Side-chain replacements in a minibinder against the Yqey-like protein

The target is the Yqey-like protein from Actinomycetes: MRESLRDDLRVALRSRDRVAITALRSALAAIDNAEAIPLDGPVAGSEHVAGAAVGLGSAEAERRLLTEEDLRSILEQEIRERRVAAAEYERHGRDDRAQRLRAEADILSQHLSPPR

The starting binder is: SKEERDRITSETLEAFDEALDAIDAKISALRKLGGEEADILIEQLLDLRTVVSRGQLNFAKEVSQ

Predicted starting complex, target first:
Amino acid sequence: MRESLRDDLRVALRSRDRVAITALRSALAAIDNAEAIPLDGPVAGSEHVAGAAVGLGSAEAERRLLTEEDLRSILEQEIRERRVAAAEYERHGRDDRAQRLRAEADILSQHLSPPR
Amino acid sequence: SKEERDRITSETLEAFDEALDAIDAKISALRKLGGEEADILIEQLLDLRTVVSRGQLNFAKEVSQ
């Protein structure tokens, strides 16, 4: 799944497909964020720990191993959020934006193929 | 009021759209310029766009109940 998302992003960047670029970058970012285990948020004020030696913290942050089911769940949430936002834009008379958000959701839906 | 809340929601949705459109316009302009520096800035703008888009989606979810 992740590799197909990356492959399609590469194609979208070459063809300048903004709808696809938006959808695919967001999905890949969500997957990357889910792999970075959000422990306590050491990011807050990290610039204030100036001069911190890399010795103790040189190892990567813990990474959560994502199953195919985890990846599918992340993608389904990305799809659902876009469809909710599209309905909200429609309610406020912004049908062209709603259509773009639905197109993003449809692009992501193509990656929900089960391995059978 | 409900009408006031709907107006604020509409304006907020518009603000998110305008931010995304402005980012996209800058990416387009950098794409036409080309070069390594432009490519670096495009990647940074695409990262910024992801953050703004996440905020837009979160806001829409919050107000949709």

All structures and outcomes here come from computer prediction, and none has been checked by experiment.

What happens with L46G, in the binder's second helix, where the leucine rests against target R25? The variant scores about level with the starting design, which remains the template, the best design so far and the base for the next variant. Glycine hardly reaches R25, while binder D17 loses its hold on target Y89 and binder S28 its hydrogen bond to target R18. These contacts appear to be dispensable here.

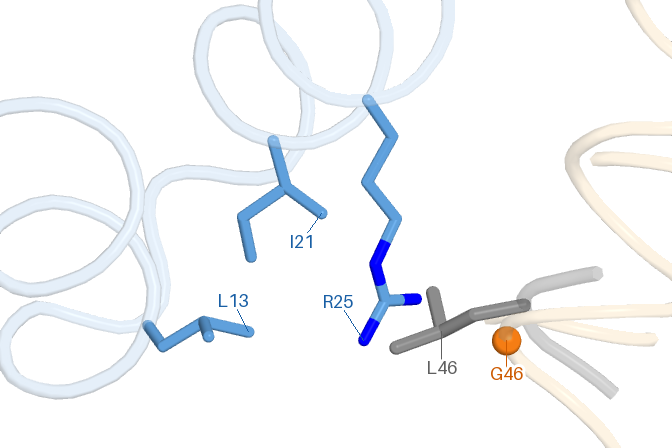
L46G beside target L13, I21 and R25, with the old side chain in gray, the new one in orange and target residues in blue. The close-ups each come from a single predicted structure, whose polar contacts are dashed; a bond that most other predictions lack is treated as absent in the text.

How does L13E fare? This first-helix leucine lies against target E88, Y89 and H92, with a backbone hydrogen bond to Y89. The variant is predicted to bind far worse and is dropped. The prediction gives no reliable placement for the binder, but a likely cause is that a charge replaces a nonpolar side chain right beside the acidic E88.

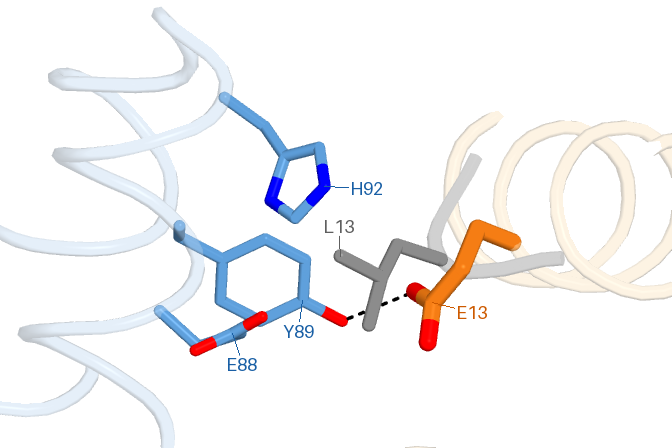
L13E with target E88, Y89 and H92.

Binder I27, in the first helix, touches target R18, so what does I27D do? Computed binding is essentially unchanged, and the template stays. Although aspartate could in principle pair with arginine, D27 makes no lasting contact with the target, suggesting that the isoleucine's contact adds little.

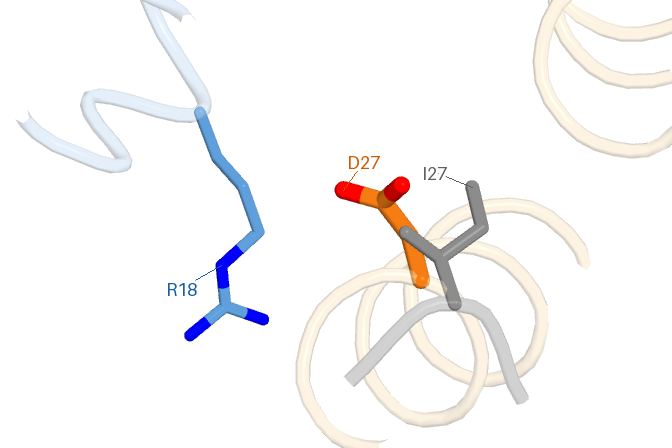
I27D near target R18.

What follows from S10G, which removes a first-helix side chain lying against target H92? The variant scores much like the template and is not kept. G10 only grazes H92, and binder R31 now meets target R16. The serine's contact is probably minor, or else offset by the new one.

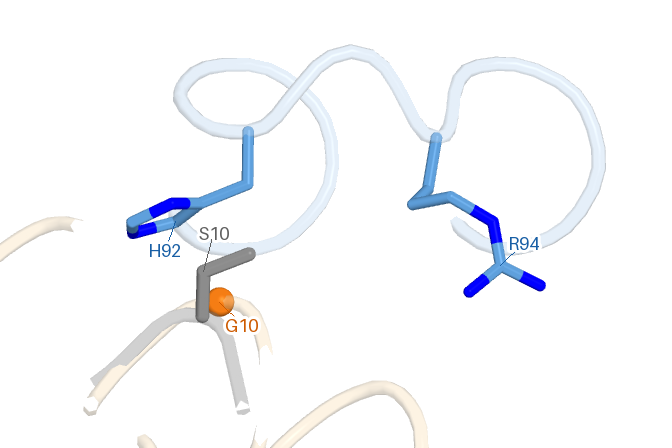
S10G with target H92 and R94.

Near the end of the second helix, binder V63 leans on target E88; what is the effect of V63A? Predicted binding holds about steady, and valine stays in the template. Alanine still reaches E88, so the smaller side chain seems to do much the same job.

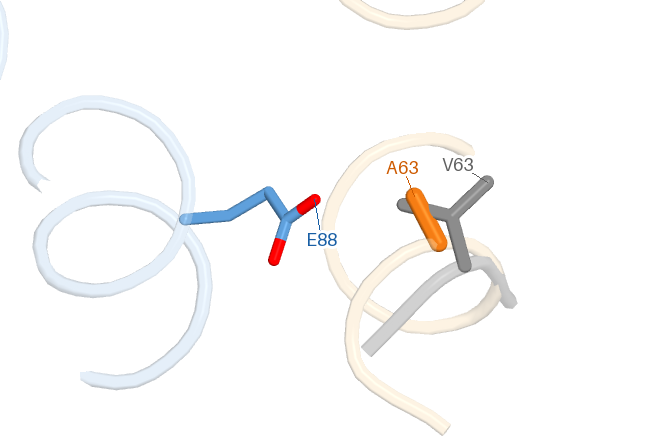
V63A next to target E88.

What comes of T50D, at a second-helix threonine that only brushes target R25, S26 and A29? Computed binding goes up, and this variant becomes the template. D50 lies against R25 and forms a salt bridge with it. Elsewhere, binder R31 meets target R16, while binder E43 loses its bridge to R25 and binder S28 its hydrogen bond to target R18. A well-placed charge pair probably outweighs those losses.

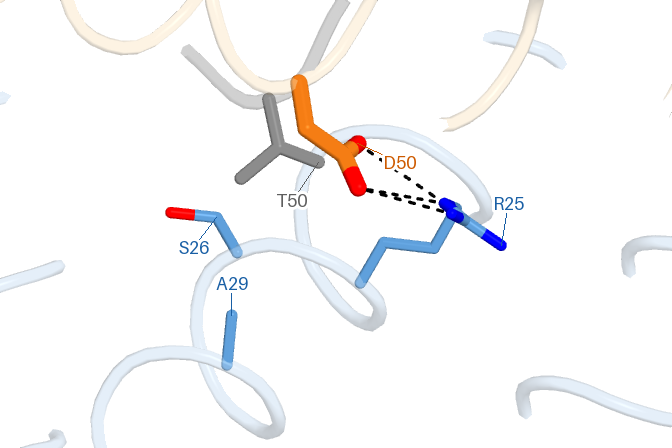
T50D with target R25, S26 and A29.

How do D17L and L57D act together? Binder D17, in the first helix, forms a salt bridge with target R97, and binder L57, in the second, rests on target R82. The variant scores far below the template and is set aside. Its bound arrangement is too uncertain to read contacts from. Losing nonpolar packing at 57 while adding an acid near target E81 is a plausible cause, but the effects of the two replacements cannot be separated.

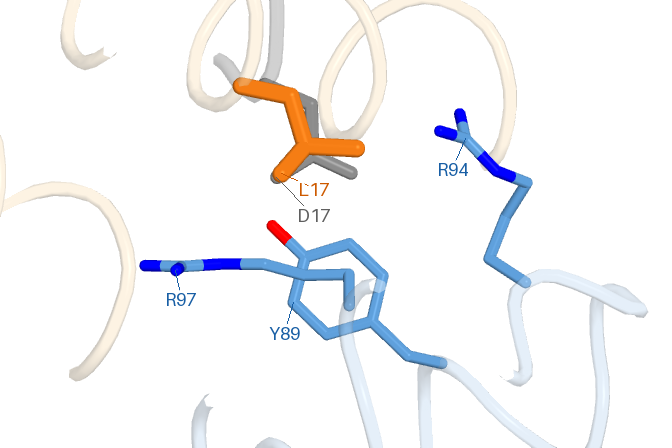
D17L with target Y89, R94 and R97.

What about L57F alone, exchanging the leucine on target R82 for an aromatic ring? This is a poorer predicted binder, so leucine stays. F57 touches target E81, R82, A85 and L101, and binder S64 reaches target E88, but binder D50 no longer sits snugly against target R25. The ring may shift the helix enough to spoil the fit elsewhere.

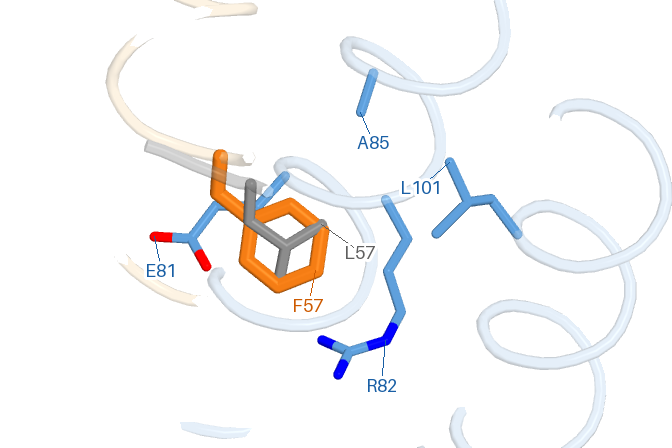
L57F among target E81, R82, A85 and L101.

Binder R54, in the second helix, forms salt bridges with target E78 and E81 and a hydrogen bond with target S26; how does R54Y compare? Computed binding goes down sharply, and the template keeps its arginine. Tyrosine finds no stable partner on the target, presumably because a neutral ring cannot stand in for a flexible, positive side chain beside these acids.

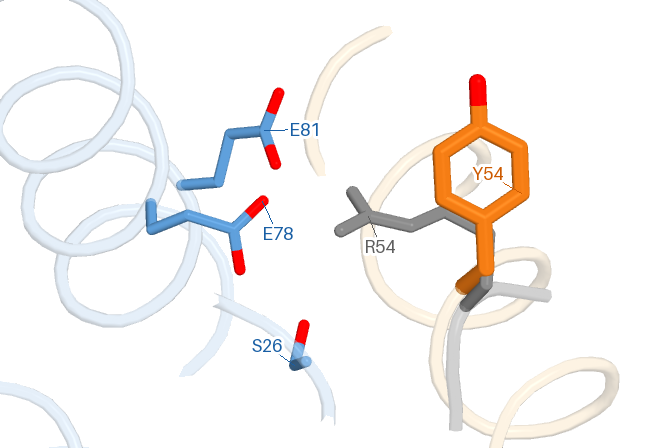
R54Y with target S26, E78 and E81.

What does D17R do, reversing the charge of the binder residue that lies against target R97 and pairs with it? The variant is predicted to bind far worse and is discarded. No dependable bound structure emerges, though a long, positive side chain would plausibly be both crowded and repelled near target R94 and R97.

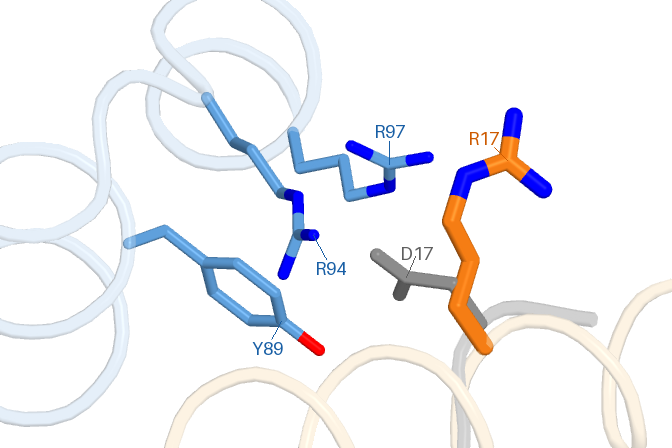
D17R near target Y89, R94 and R97.

In the second helix, binder A60 sits against target A85, so what results from A60V? The variant scores below the template, and alanine is retained. Valine touches target V84 and E88 as well as A85, so the contacts alone do not explain the drop. Its branched side chain may hold the helices apart, and valine also favors a helix less than alanine does.

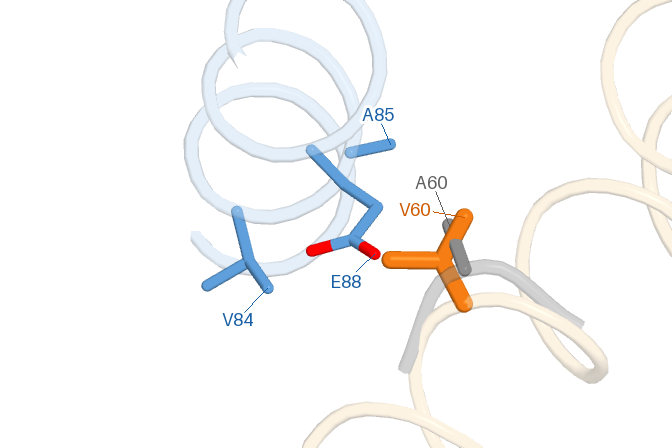
A60V with target V84, A85 and E88.

How does the design respond to D50G, which removes the aspartate paired with target R25? Computed binding goes down, so D50 stays. Glycine has no persistent contact with the target, and binder E43 regains its salt bridge to R25. That bridge seems an inadequate substitute, and glycine may also loosen the helix.

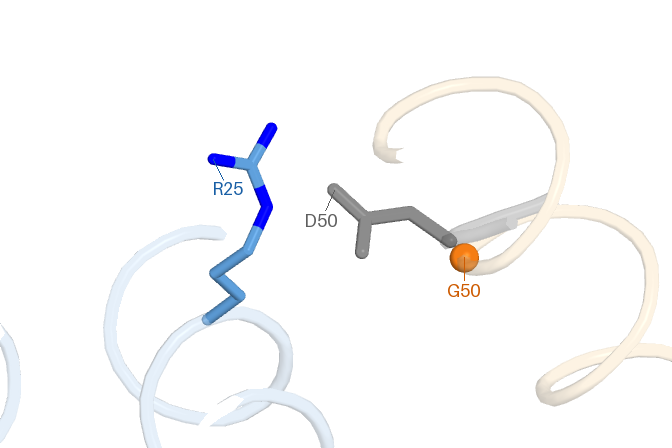
D50G beside target R25.

What happens when D24E and L46W are combined? In the template, first-helix D24 touches target R18 and second-helix L46 touches target R25. The variant scores above the template and takes its place, carrying both replacements forward. E24 forms salt bridges with target R18 and R100 and a backbone hydrogen bond with R18, while W46 spreads over target I21, T22 and R25. Binder E43 pairs with R25 again, though binder R49 loses its hydrogen bond to T22 and sits near the like-charged R100. The longer acid, the broader ring or both could account for the gain, as neither is tried alone.

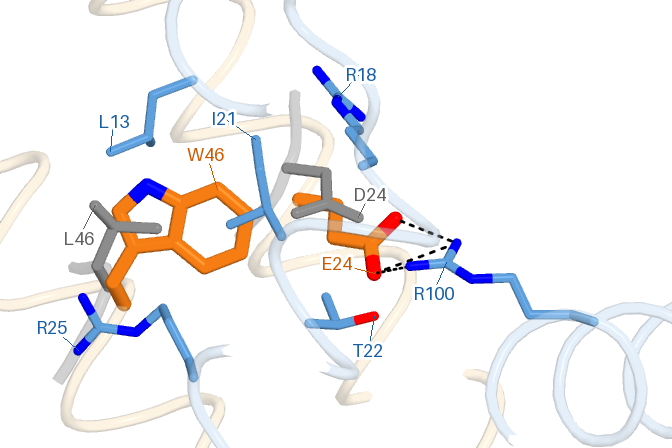
L46W and D24E with target L13, R18, I21, T22, R25 and R100.

Binder D17 now lies against target R94 and R97 and forms salt bridges with both; what is the effect of D17A? The variant is a better predicted binder and becomes the template. A17 nestles against target Y89 and R97, while binder E14 stops packing against R94 but keeps its salt bridge. A small nonpolar group may suit this spot because it fits beside the tyrosine without the cost of stripping water from a charge.

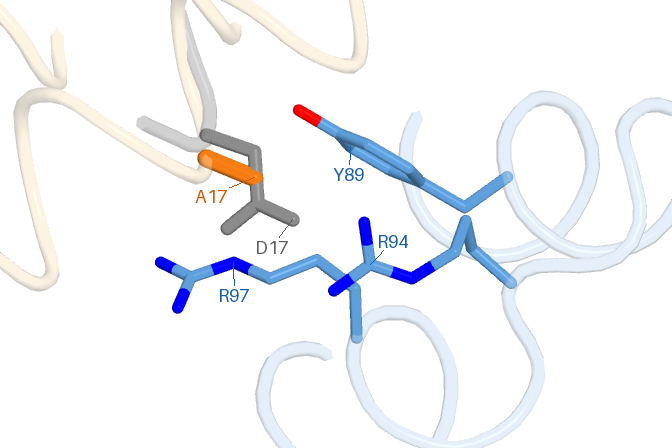
D17A among target Y89, R94 and R97.

What do E14H and E43I do together, when binder E14 in the first helix pairs with target R94 and binder E43 in the second with target R25? Computed binding barely moves, and neither replacement is adopted. H14 rests on R94, and I43 has no regular target contact. Binder D21 gains a bridge to R94 but nears the acidic target D96, binder L20 meets target R97, and binder L13 loses its backbone hydrogen bond to target Y89. The original bridges seem replaceable, although opposing effects could be cancelling.

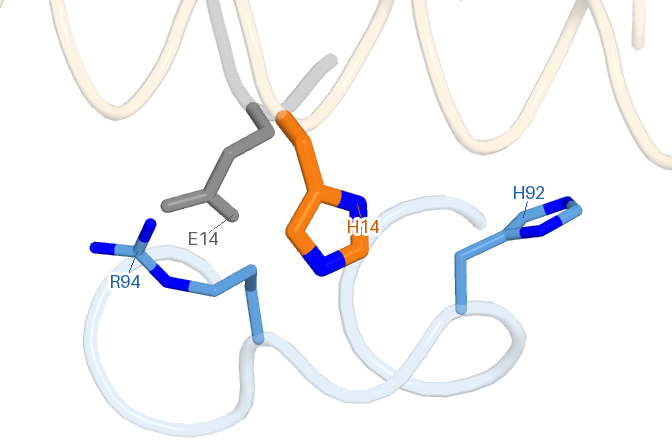
E14H with target H92 and R94.

How does L13Q fare, putting a neutral, polar side chain in place of the leucine on target E88, Y89 and H92? It scores far below the template and is not kept. Q13 hydrogen bonds to Y89 and still touches H92, but no longer packs against E88 or Y89. Despite a few new contacts elsewhere, binder T9, W46 and S64 lose touch with target H92, T22 and E88, respectively. Taken with L13E, this suggests that the position needs nonpolar packing, and that avoiding a charge is not enough.

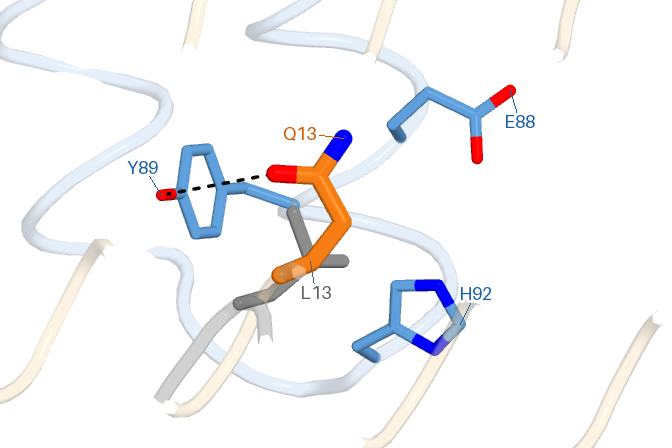
L13Q beside target E88, Y89 and H92.

The best design overall carries D17A, D24E, L46W and T50D, and is predicted to bind far better than the start, with a confidently modelled interface. Its sequence is: SKEERDRITSETLEAFAEALDAIEAKISALRKLGGEEADILIEQLWDLRDVVSRGQLNFAKEVSQ

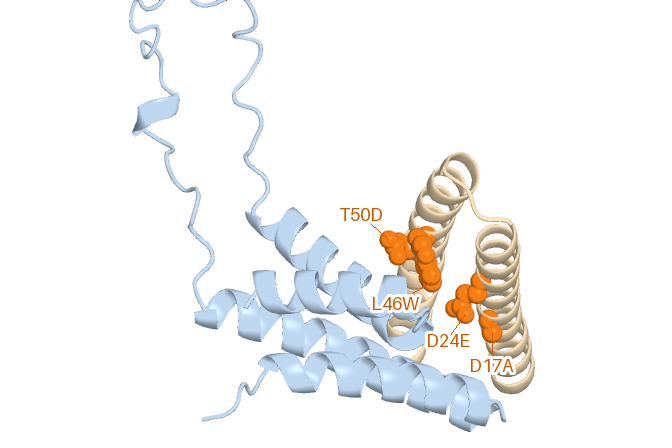
The whole final complex, with the target in pale blue, the binder in pale orange and the side chains that differ from the start as orange spheres.

Against this target, the predictions favor a binder that combines close nonpolar packing with well-placed charges. In the binder's first helix, they favor leucine at 13 against target E88, Y89 and H92, and a small alanine at 17 against target Y89 and R97. In the second, they favor aspartate at 50 for target R25, arginine at 54 for target E78 and E81, leucine at 57 on target R82 and alanine at 60 on target A85. Glutamate at 24, reaching target R18 and R100, and tryptophan at 46, covering target I21, T22 and R25, are supported as a pair.

Binder positions 10, 14, 27, 43 and 63 tolerate the replacements tried. The predictions argue against polar or charged side chains at 13, arginine at 17, removal of the charges at 50 and 54, and extra bulk at 57 or 60, even when the larger side chain touches more of the target.